# Substitutions in a minibinder against a 2'-5' RNA ligase

The starting design is a helical, 76-residue minibinder directed at the 2'-5' RNA ligase of *Cnuella takakiae*.

Target: MYYIAHVLPPELDTPIQRIKEDLHQRFGCAVGLKSPAHITLLPPFWLAPDKEPLLRSDLKQLAARIAPFPLHTKGFDSFGKRTFFVALEDSAALQQLKVQADDLFTGNPAFGLKKEVRPFHPHVTLATRDIKPSDFVAAWNLYQDQQLVDTWQANTVSLLRHNGRKWDVVATEGFGGS

Starting binder: MKLFELFKEIMKENPDLTVEYNGKTYTIDEIESFSENQRLAIMFMFVVKNSTIEEFGQALARVMFDEYGLDELEAL

Predicted complex (target, then binder):
């Protein structure tokens, strides 16, 4: 099992992990702690492990086509009462990264992937699946008025692989001109 | 649930395959009685552990993602 993401740099990851730890301490949310802070480009898919070198090769090819671009957080938001996340300001460059990632990976017949037909809603997940609906309201009231207003350069794309316990970053490629 | 119906068909057609989660082996009847979240975790780990069985991995992963979305699978 694999997915493709932009993994946030340490200066953004550290405060996001502190929020995940606070959600864990207050509400028992643990699943968000299994991964670094990231923005998903290609959702989880299955691929035979012997084809991983092809994924790594295409990841390099994708990264070489993308120039670094700024990203901005927009506070907190949710998908219903099930997923709590850090929202992002609109980015045309992030949309283009998504389009090029889809075209490259779904265009490779070795992978047997289909384009996602659901809309692209880029976000940084804090908690999902393991927050009770009543605890969601408490978490929302705690964080909704807090500003997480951060800016960083998106300069990498990463391949993640599930090791049977958690998701590991197994490859990271720098964008072109970075 | 389309995912669990597909999973049952695969297990029916492959009686030598076992469903293991956290060191325990489960029957399909036991898994059917579990919560939706527990069933998803078990089926996900089946796909991860049987990664050399290409005919099942891609089919299960596609249906799994269509039903649960990216955030739920990334949290497993």
């Amino acid at each position: 099992m694999y997915y493709i993401a932009h993994v946030l740099p340490p200066e953004l990851d550290t405060p996001i992990q502190r929020i995940k730890e606070d959600l864990h301490q207050r509400f028992g949310c643990a699943v968000g702690l299994k991964s670094p802070a990231h923005i998903t480009l290609l959702p989880p898919f299955w691929l035979a492990p012997d084809k991983e070198p092809l994924l790594r090769s295409d990841l390099k090819q994708l990264a070489a086509r993308i120039a670094p671009f700024p990203l901005h957080t927009k506070g907190f938001d949710s998908f219903g009462k099930r997923t709590f996340f850090v929202a992002l300001e609109d980015s045309a460059a992030l949309q283009q990264l998504k389009v090029q990632a889809d075209d490259l990976f779904t265009g490779n017949p070795a992978f047997g992937l289909k384009k996602e037909v659901r809309p692209f809603h880029p976000h940084v997940t804090l908690a999902t699946r393991d927050i009770k609906p009543s605890d969601f309201v408490a978490a929302w009231n705690l964080y909704q008025d807090q500003q997480l207003v951060d800016t960083w350069q998106a300069n990498t794309v990463s391949l993640l692989r599930h090791n049977g316990r958690k998701w590991d970053v197994v490859a990271t490629e720098g964008f072109g001109g970075s | 649930m389309k995912l669990f119906e597909l999973f049952k068909e695969i297990m029916k057609e492959n009686p030598d395959l076992t469903v293991e989660y956290n060191g325990k082996t489960y029957t399909i009847d036991e898994i059917e009685s579990f919560s939706e979240n527990q069933r998803l975790a078990i089926m996900f780990m089946f796909v991860v552990k049987n990664s050399t069985i290409e005919e099942f991995g891609q089919a299960l992963a596609r249906v799994m993602f269509d039903e649960y979305g990216l955030d739920e699978l990334e949290a497993l």

Binder helices 3 and 4 lie against a largely nonpolar target surface formed by Met1, Trp46, His162 and Trp167. The acidic helix 5 reaches the target's His38, Thr40, Arg82, His123 and Thr125. All structures and effects on binding are computed, not measured. Each step modifies the parent, the best design up to that point.

## Step 1: F65Y and L70E

With F65Y and L70E, predicted binding is far weaker than the parent's. Binder Phe65 rests on the target's Pro43, Glu116 and Arg118, and binder Leu70 on Thr40 and Pro43. Both replacements are more polar, but the variant cannot be placed reliably, so the cause is unclear.

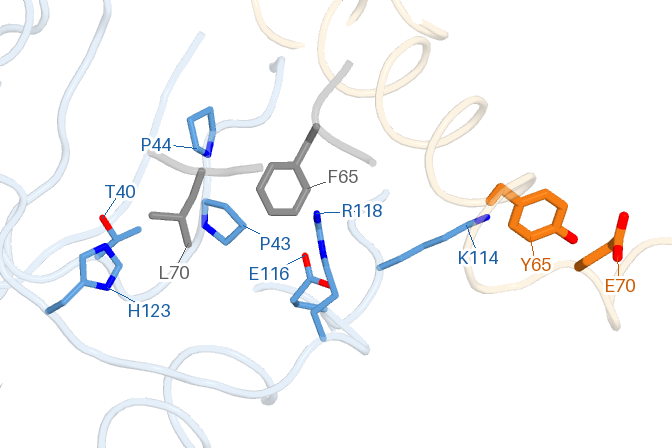
F65Y and L70E, overlaid on the parent's pose near target Thr40, Pro43 and Arg118, with old side chains gray, new ones orange and target residues blue. The close-ups each come from a single predicted structure, whose polar contacts are dashed; the text goes by what most predictions agree on, which may be fewer bonds.

## Step 2: E54K and L76H

As for E54K and L76H, the binder is predicted to bind much worse. The first reverses a charge lying against target Trp46, and the second makes the loosely contacting C-terminal residue more polar. No dependable pose emerges to separate their effects.

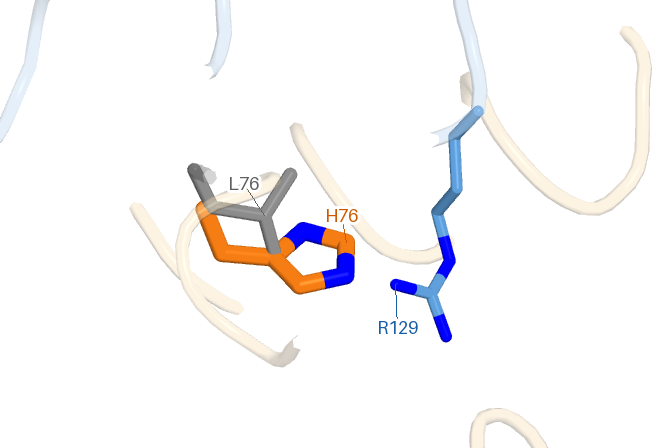
L76H beside target Arg129.

## Step 3: N37W and D66W

N37W and D66W leave a much weaker predicted binder. Binder Asn37 only grazes the target's Arg82 and Arg129, and binder Asp66 its Arg118. Bulky indoles may fit poorly at these polar margins, although the variant's placement is uncertain.

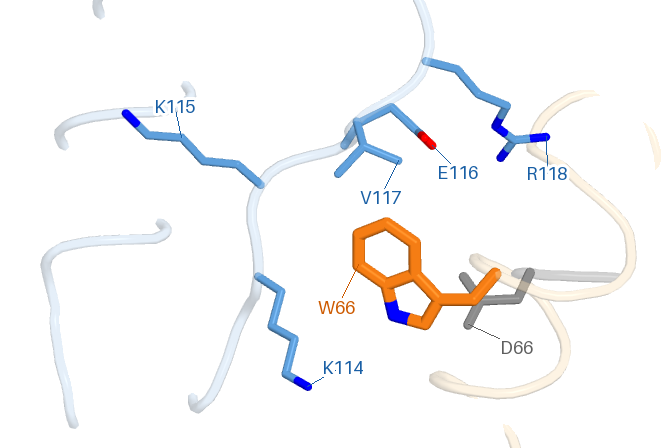
D66W near target Lys114, Glu116 and Arg118.

## Step 4: M45L and L76I

Per the model, M45L with L76I probably lowers affinity sharply. Binder Met45 lies against target Gly164, whereas Leu76 makes only glancing contacts. Both substitutions keep a nonpolar side chain, yet no convincing pose results, and the contacts do not explain why.

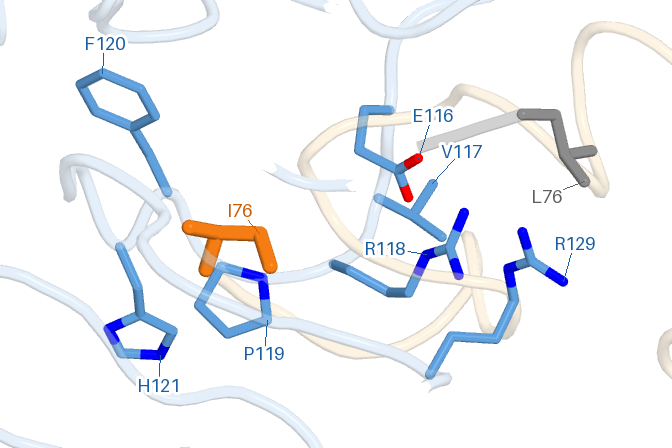
L76I, overlaid on the parent's pose, with target Arg118, Phe120 and Arg129.

## Step 5: M45F and F65Y

With M45F and F65Y, predicted binding improves on the parent's. Binder Phe45 keeps the contact with target Gly164 and also reaches His162, plausibly because a flat ring covers more of this surface. Binder Tyr65 retains the packing of phenylalanine and its backbone hydrogen bond, while the hydroxyl allows new hydrogen bonds to target Glu116 and Arg118. Either substitution may account for the gain, and both are carried forward.

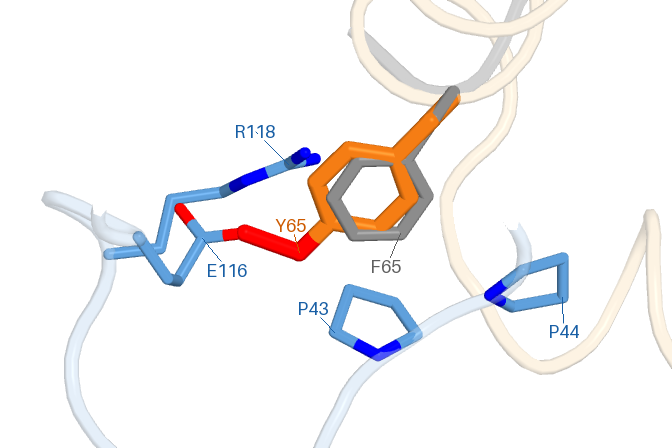
F65Y among target Pro43, Pro44, Glu116 and Arg118.

## Step 6: F45M and E72D

As for F45M and E72D, the binder is expected to bind far worse, and its position becomes uncertain. The first removes the ring lying on target His162. The second shortens binder Glu72, which forms salt bridges with target Arg82 and Arg129; aspartate keeps the charge but may not reach both.

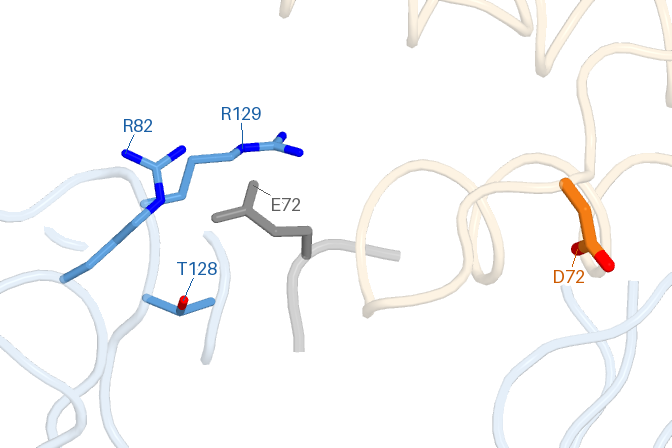
E72D, overlaid on the parent's pose, near target Arg82, Thr128 and Arg129.

## Step 7: F45Y and E74N

F45Y and E74N leave a far weaker predicted binder with no settled pose. Tyrosine adds a hydroxyl to the ring facing target His162 and Gly164. Binder Glu74 hydrogen-bonds to target His38 and Thr40 and lies against Tyr3 and Pro44. Asparagine, shorter but still polar, may serve neither role well.

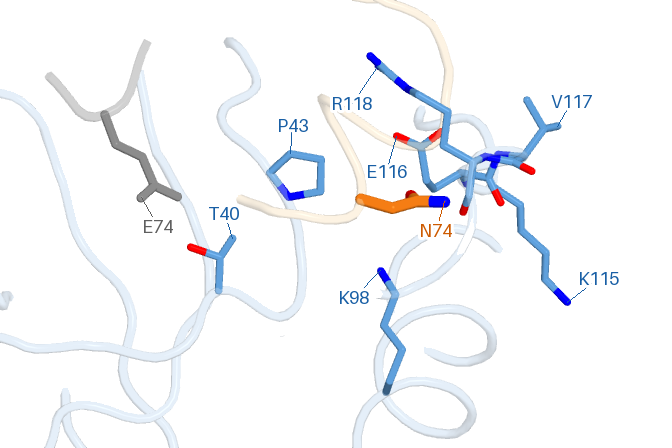
E74N, overlaid on the parent's pose, with target Thr40, Pro43 and Arg118.

## Step 8: N50R and S51M

Per the model, N50R with S51M probably reduces affinity greatly. In this binder loop, Asn50 brushes target Trp46 and Ser51 sits against Pro49. Two long side chains might crowd the turn, but no reliable pose is available to show it.

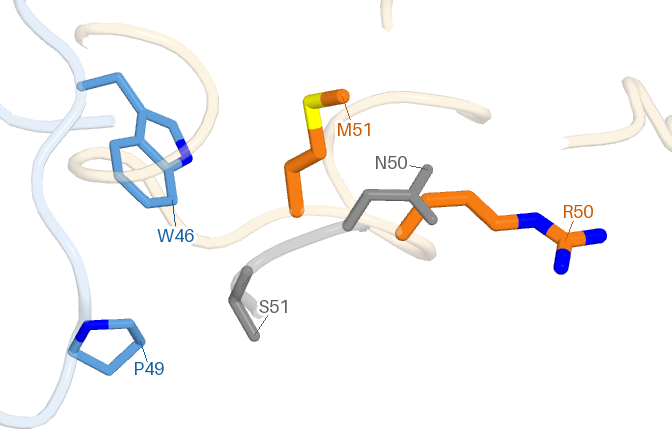
N50R and S51M, overlaid on the parent's pose, beside target Trp46 and Pro49.

## Step 9: F44Q and D66W

With F44Q and D66W, computed binding falls far below the parent's, and the placement is unreliable. Binder Phe44 nestles against the target's Met1, His162 and Trp167, a patch that polar glutamine would likely cover poorly. However, D66W, near target Arg118, also accompanies the loss in step 3 and may share responsibility.

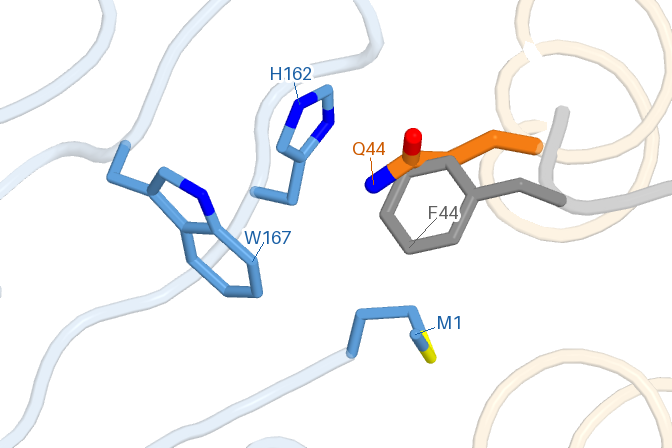
F44Q facing target Met1, His162 and Trp167.

## Step 10: G57N and Y65F

As for G57N and Y65F, the binder ends up with much worse predicted binding and no well-defined pose. Y65F removes the hydroxyl that can bond to target Glu116 and Arg118. G57N adds a side chain where binder Gly57 skims target Trp46, and space there may be limited.

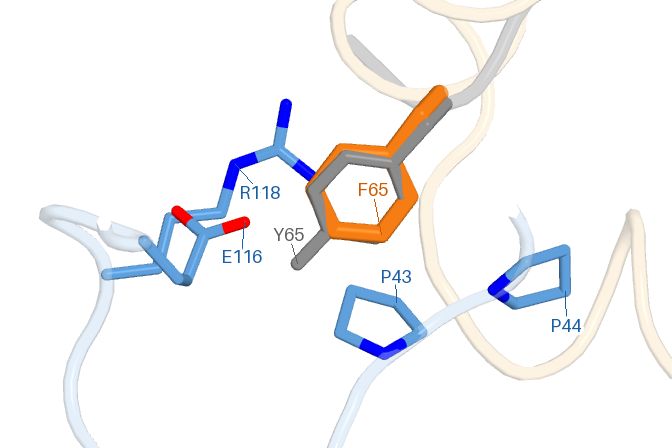
Y65F among target Pro43, Pro44, Glu116 and Arg118.

## Step 11: F45H and E72G

F45H and E72G leave a much weaker binder in the prediction, one that cannot be positioned with confidence. Histidine offers a smaller, more polar ring to target His162 and Gly164. Glycine forfeits the salt bridges to target Arg82 and Arg129 and may also loosen binder helix 5.

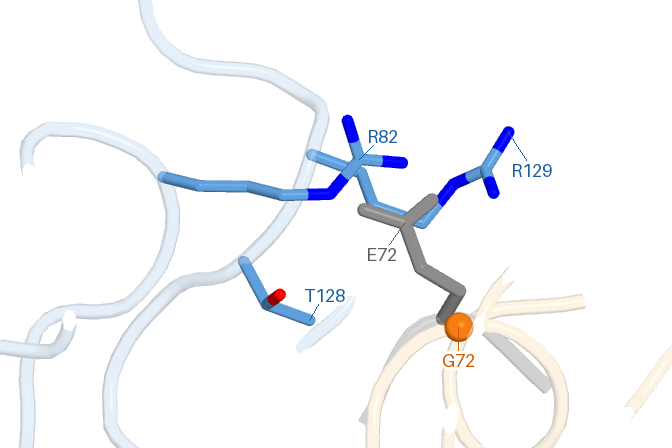
E72G near target Arg82, Thr128 and Arg129.

## Step 12: E54I and L70E

Per the model, E54I with L70E probably boosts affinity, and both enter the parent. Binder Ile54 has less contact with target Trp46 than glutamate does, and binder Glu70 lies on Thr40 and Pro43 just as leucine does, so the contacts do not explain the gain. Tyr65 and Glu70, the unfavorable pair of step 1, are now accommodated alongside Phe45 and Ile54, suggesting that their effect depends on the rest of the binder.

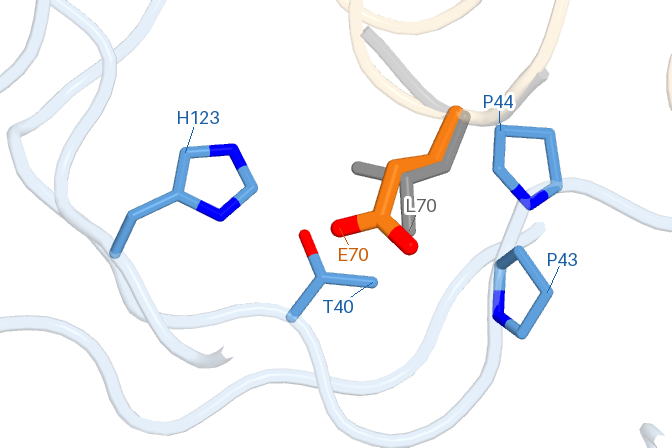
L70E near target Thr40, Pro43, Pro44 and His123.

## Step 13: I54E and E74I

With I54E and E74I, predicted binding is stronger than the parent's. The restored binder Glu54 lies against target Trp46 and forms a salt bridge with Lys51. Binder Ile74 gives up the hydrogen bonds to target His38 and Thr40, but keeps the packing on Tyr3, Thr40 and Pro44 and the backbone bond to Trp167. A nonpolar side chain may suit this site better than a partly buried charge.

Nearby, binder Glu70 gains a hydrogen bond to target Thr40, Ala75 meets Arg129, and the Leu76 backbone bonds to Lys34, while binder Leu73 loses its backbone bond to Trp167. Both substitutions are kept, though their separate contributions are unknown.

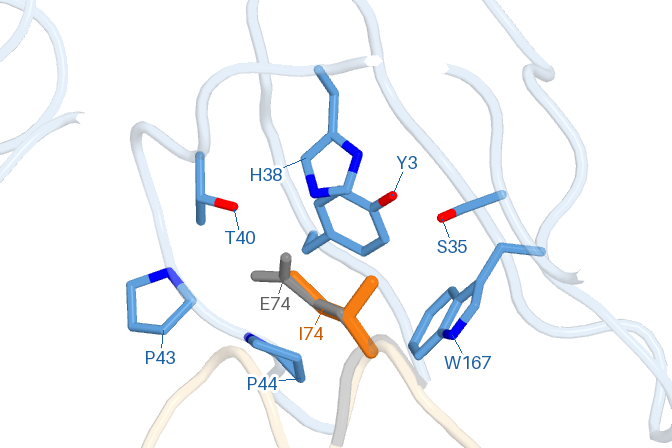
E74I among target Tyr3, His38, Thr40, Pro44 and Trp167.

## Step 14: I42V and G57K

As for I42V and G57K, the binder is predicted to bind far worse and lacks a trustworthy pose. Binder Ile42 has no persistent target contact, so any effect of shortening it is probably indirect. Lysine at position 57 places a long, charged side chain beside target Trp46.

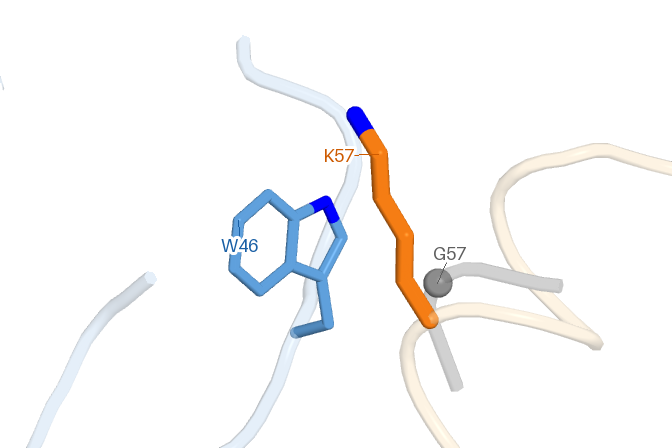
G57K beside target Trp46.

## Step 15: D29E and G57K

D29E and G57K leave a far weaker predicted binder, again without a clear pose. D29E is conservative and makes its change away from any lasting target contact, so the recurring G57K is the likelier cause. Together with steps 10 and 14, this suggests little room next to target Trp46.

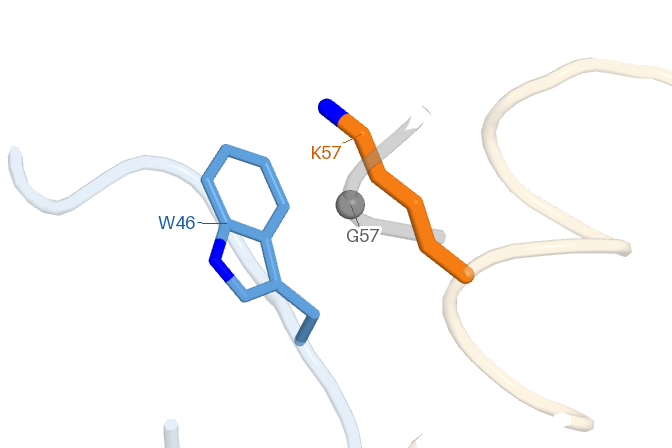
G57K next to target Trp46.

## Step 16: N37D and N50S

Per the model, N37D with N50S probably leaves affinity about the same. Binder Asp37 turns a hydrogen bond with target Arg82 into a salt bridge and keeps the backbone bond to Arg129. Binder Ser50 and Val47 gain backbone hydrogen bonds with target Trp46, while Ser51 loses contact with Pro49. These changes may offset one another, and the parent is retained.

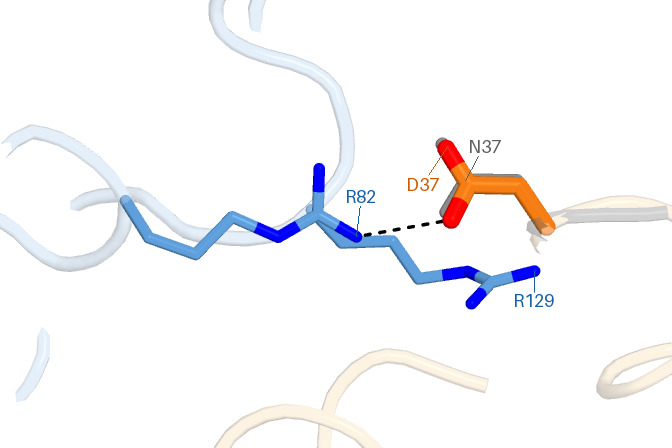
N37D near target Arg82 and Arg129.

## Final design and target preferences

The best design is that of step 13, carrying M45F, F65Y, L70E and E74I. It has a confidently modelled interface and is predicted to bind far better than the starting design.

Final binder: MKLFELFKEIMKENPDLTVEYNGKTYTIDEIESFSENQRLAIMFFFVVKNSTIEEFGQALARVMYDEYGEDELIAL

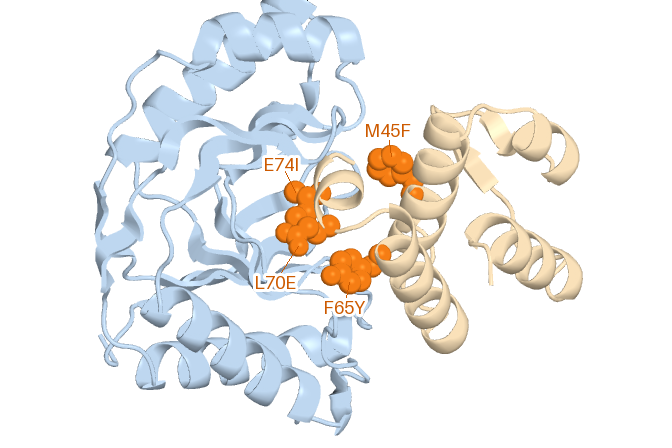
The final complex, with the target pale blue, the binder pale orange and side chains that differ from the start as orange spheres.

Because substitutions come in pairs, preferences at single positions are inferences. The predictions favor nonpolar cover for the target's Met1, Trp46, His162 and Gly164, supplied by binder Phe44, Phe45, Val47, Val48 and Ala61. They also favor tyrosine at binder position 65, packing on target Pro43 and bonding to Glu116 and Arg118, and isoleucine at 74, against target Tyr3 and Pro44.

Acidic binder residues serve the polar sites. Glu70 bonds to target Thr40, Asp71 to His123 and Thr125, Glu72 to Arg82 and Arg129, Asp66 to Arg118, and Glu54 to Lys51.

On the binder, the predictions argue against replacing Gly57 with larger residues, putting polar groups at 44 or 45, shortening Glu72, placing tryptophan at 37 or 66, and enlarging the loop residues at 50 and 51.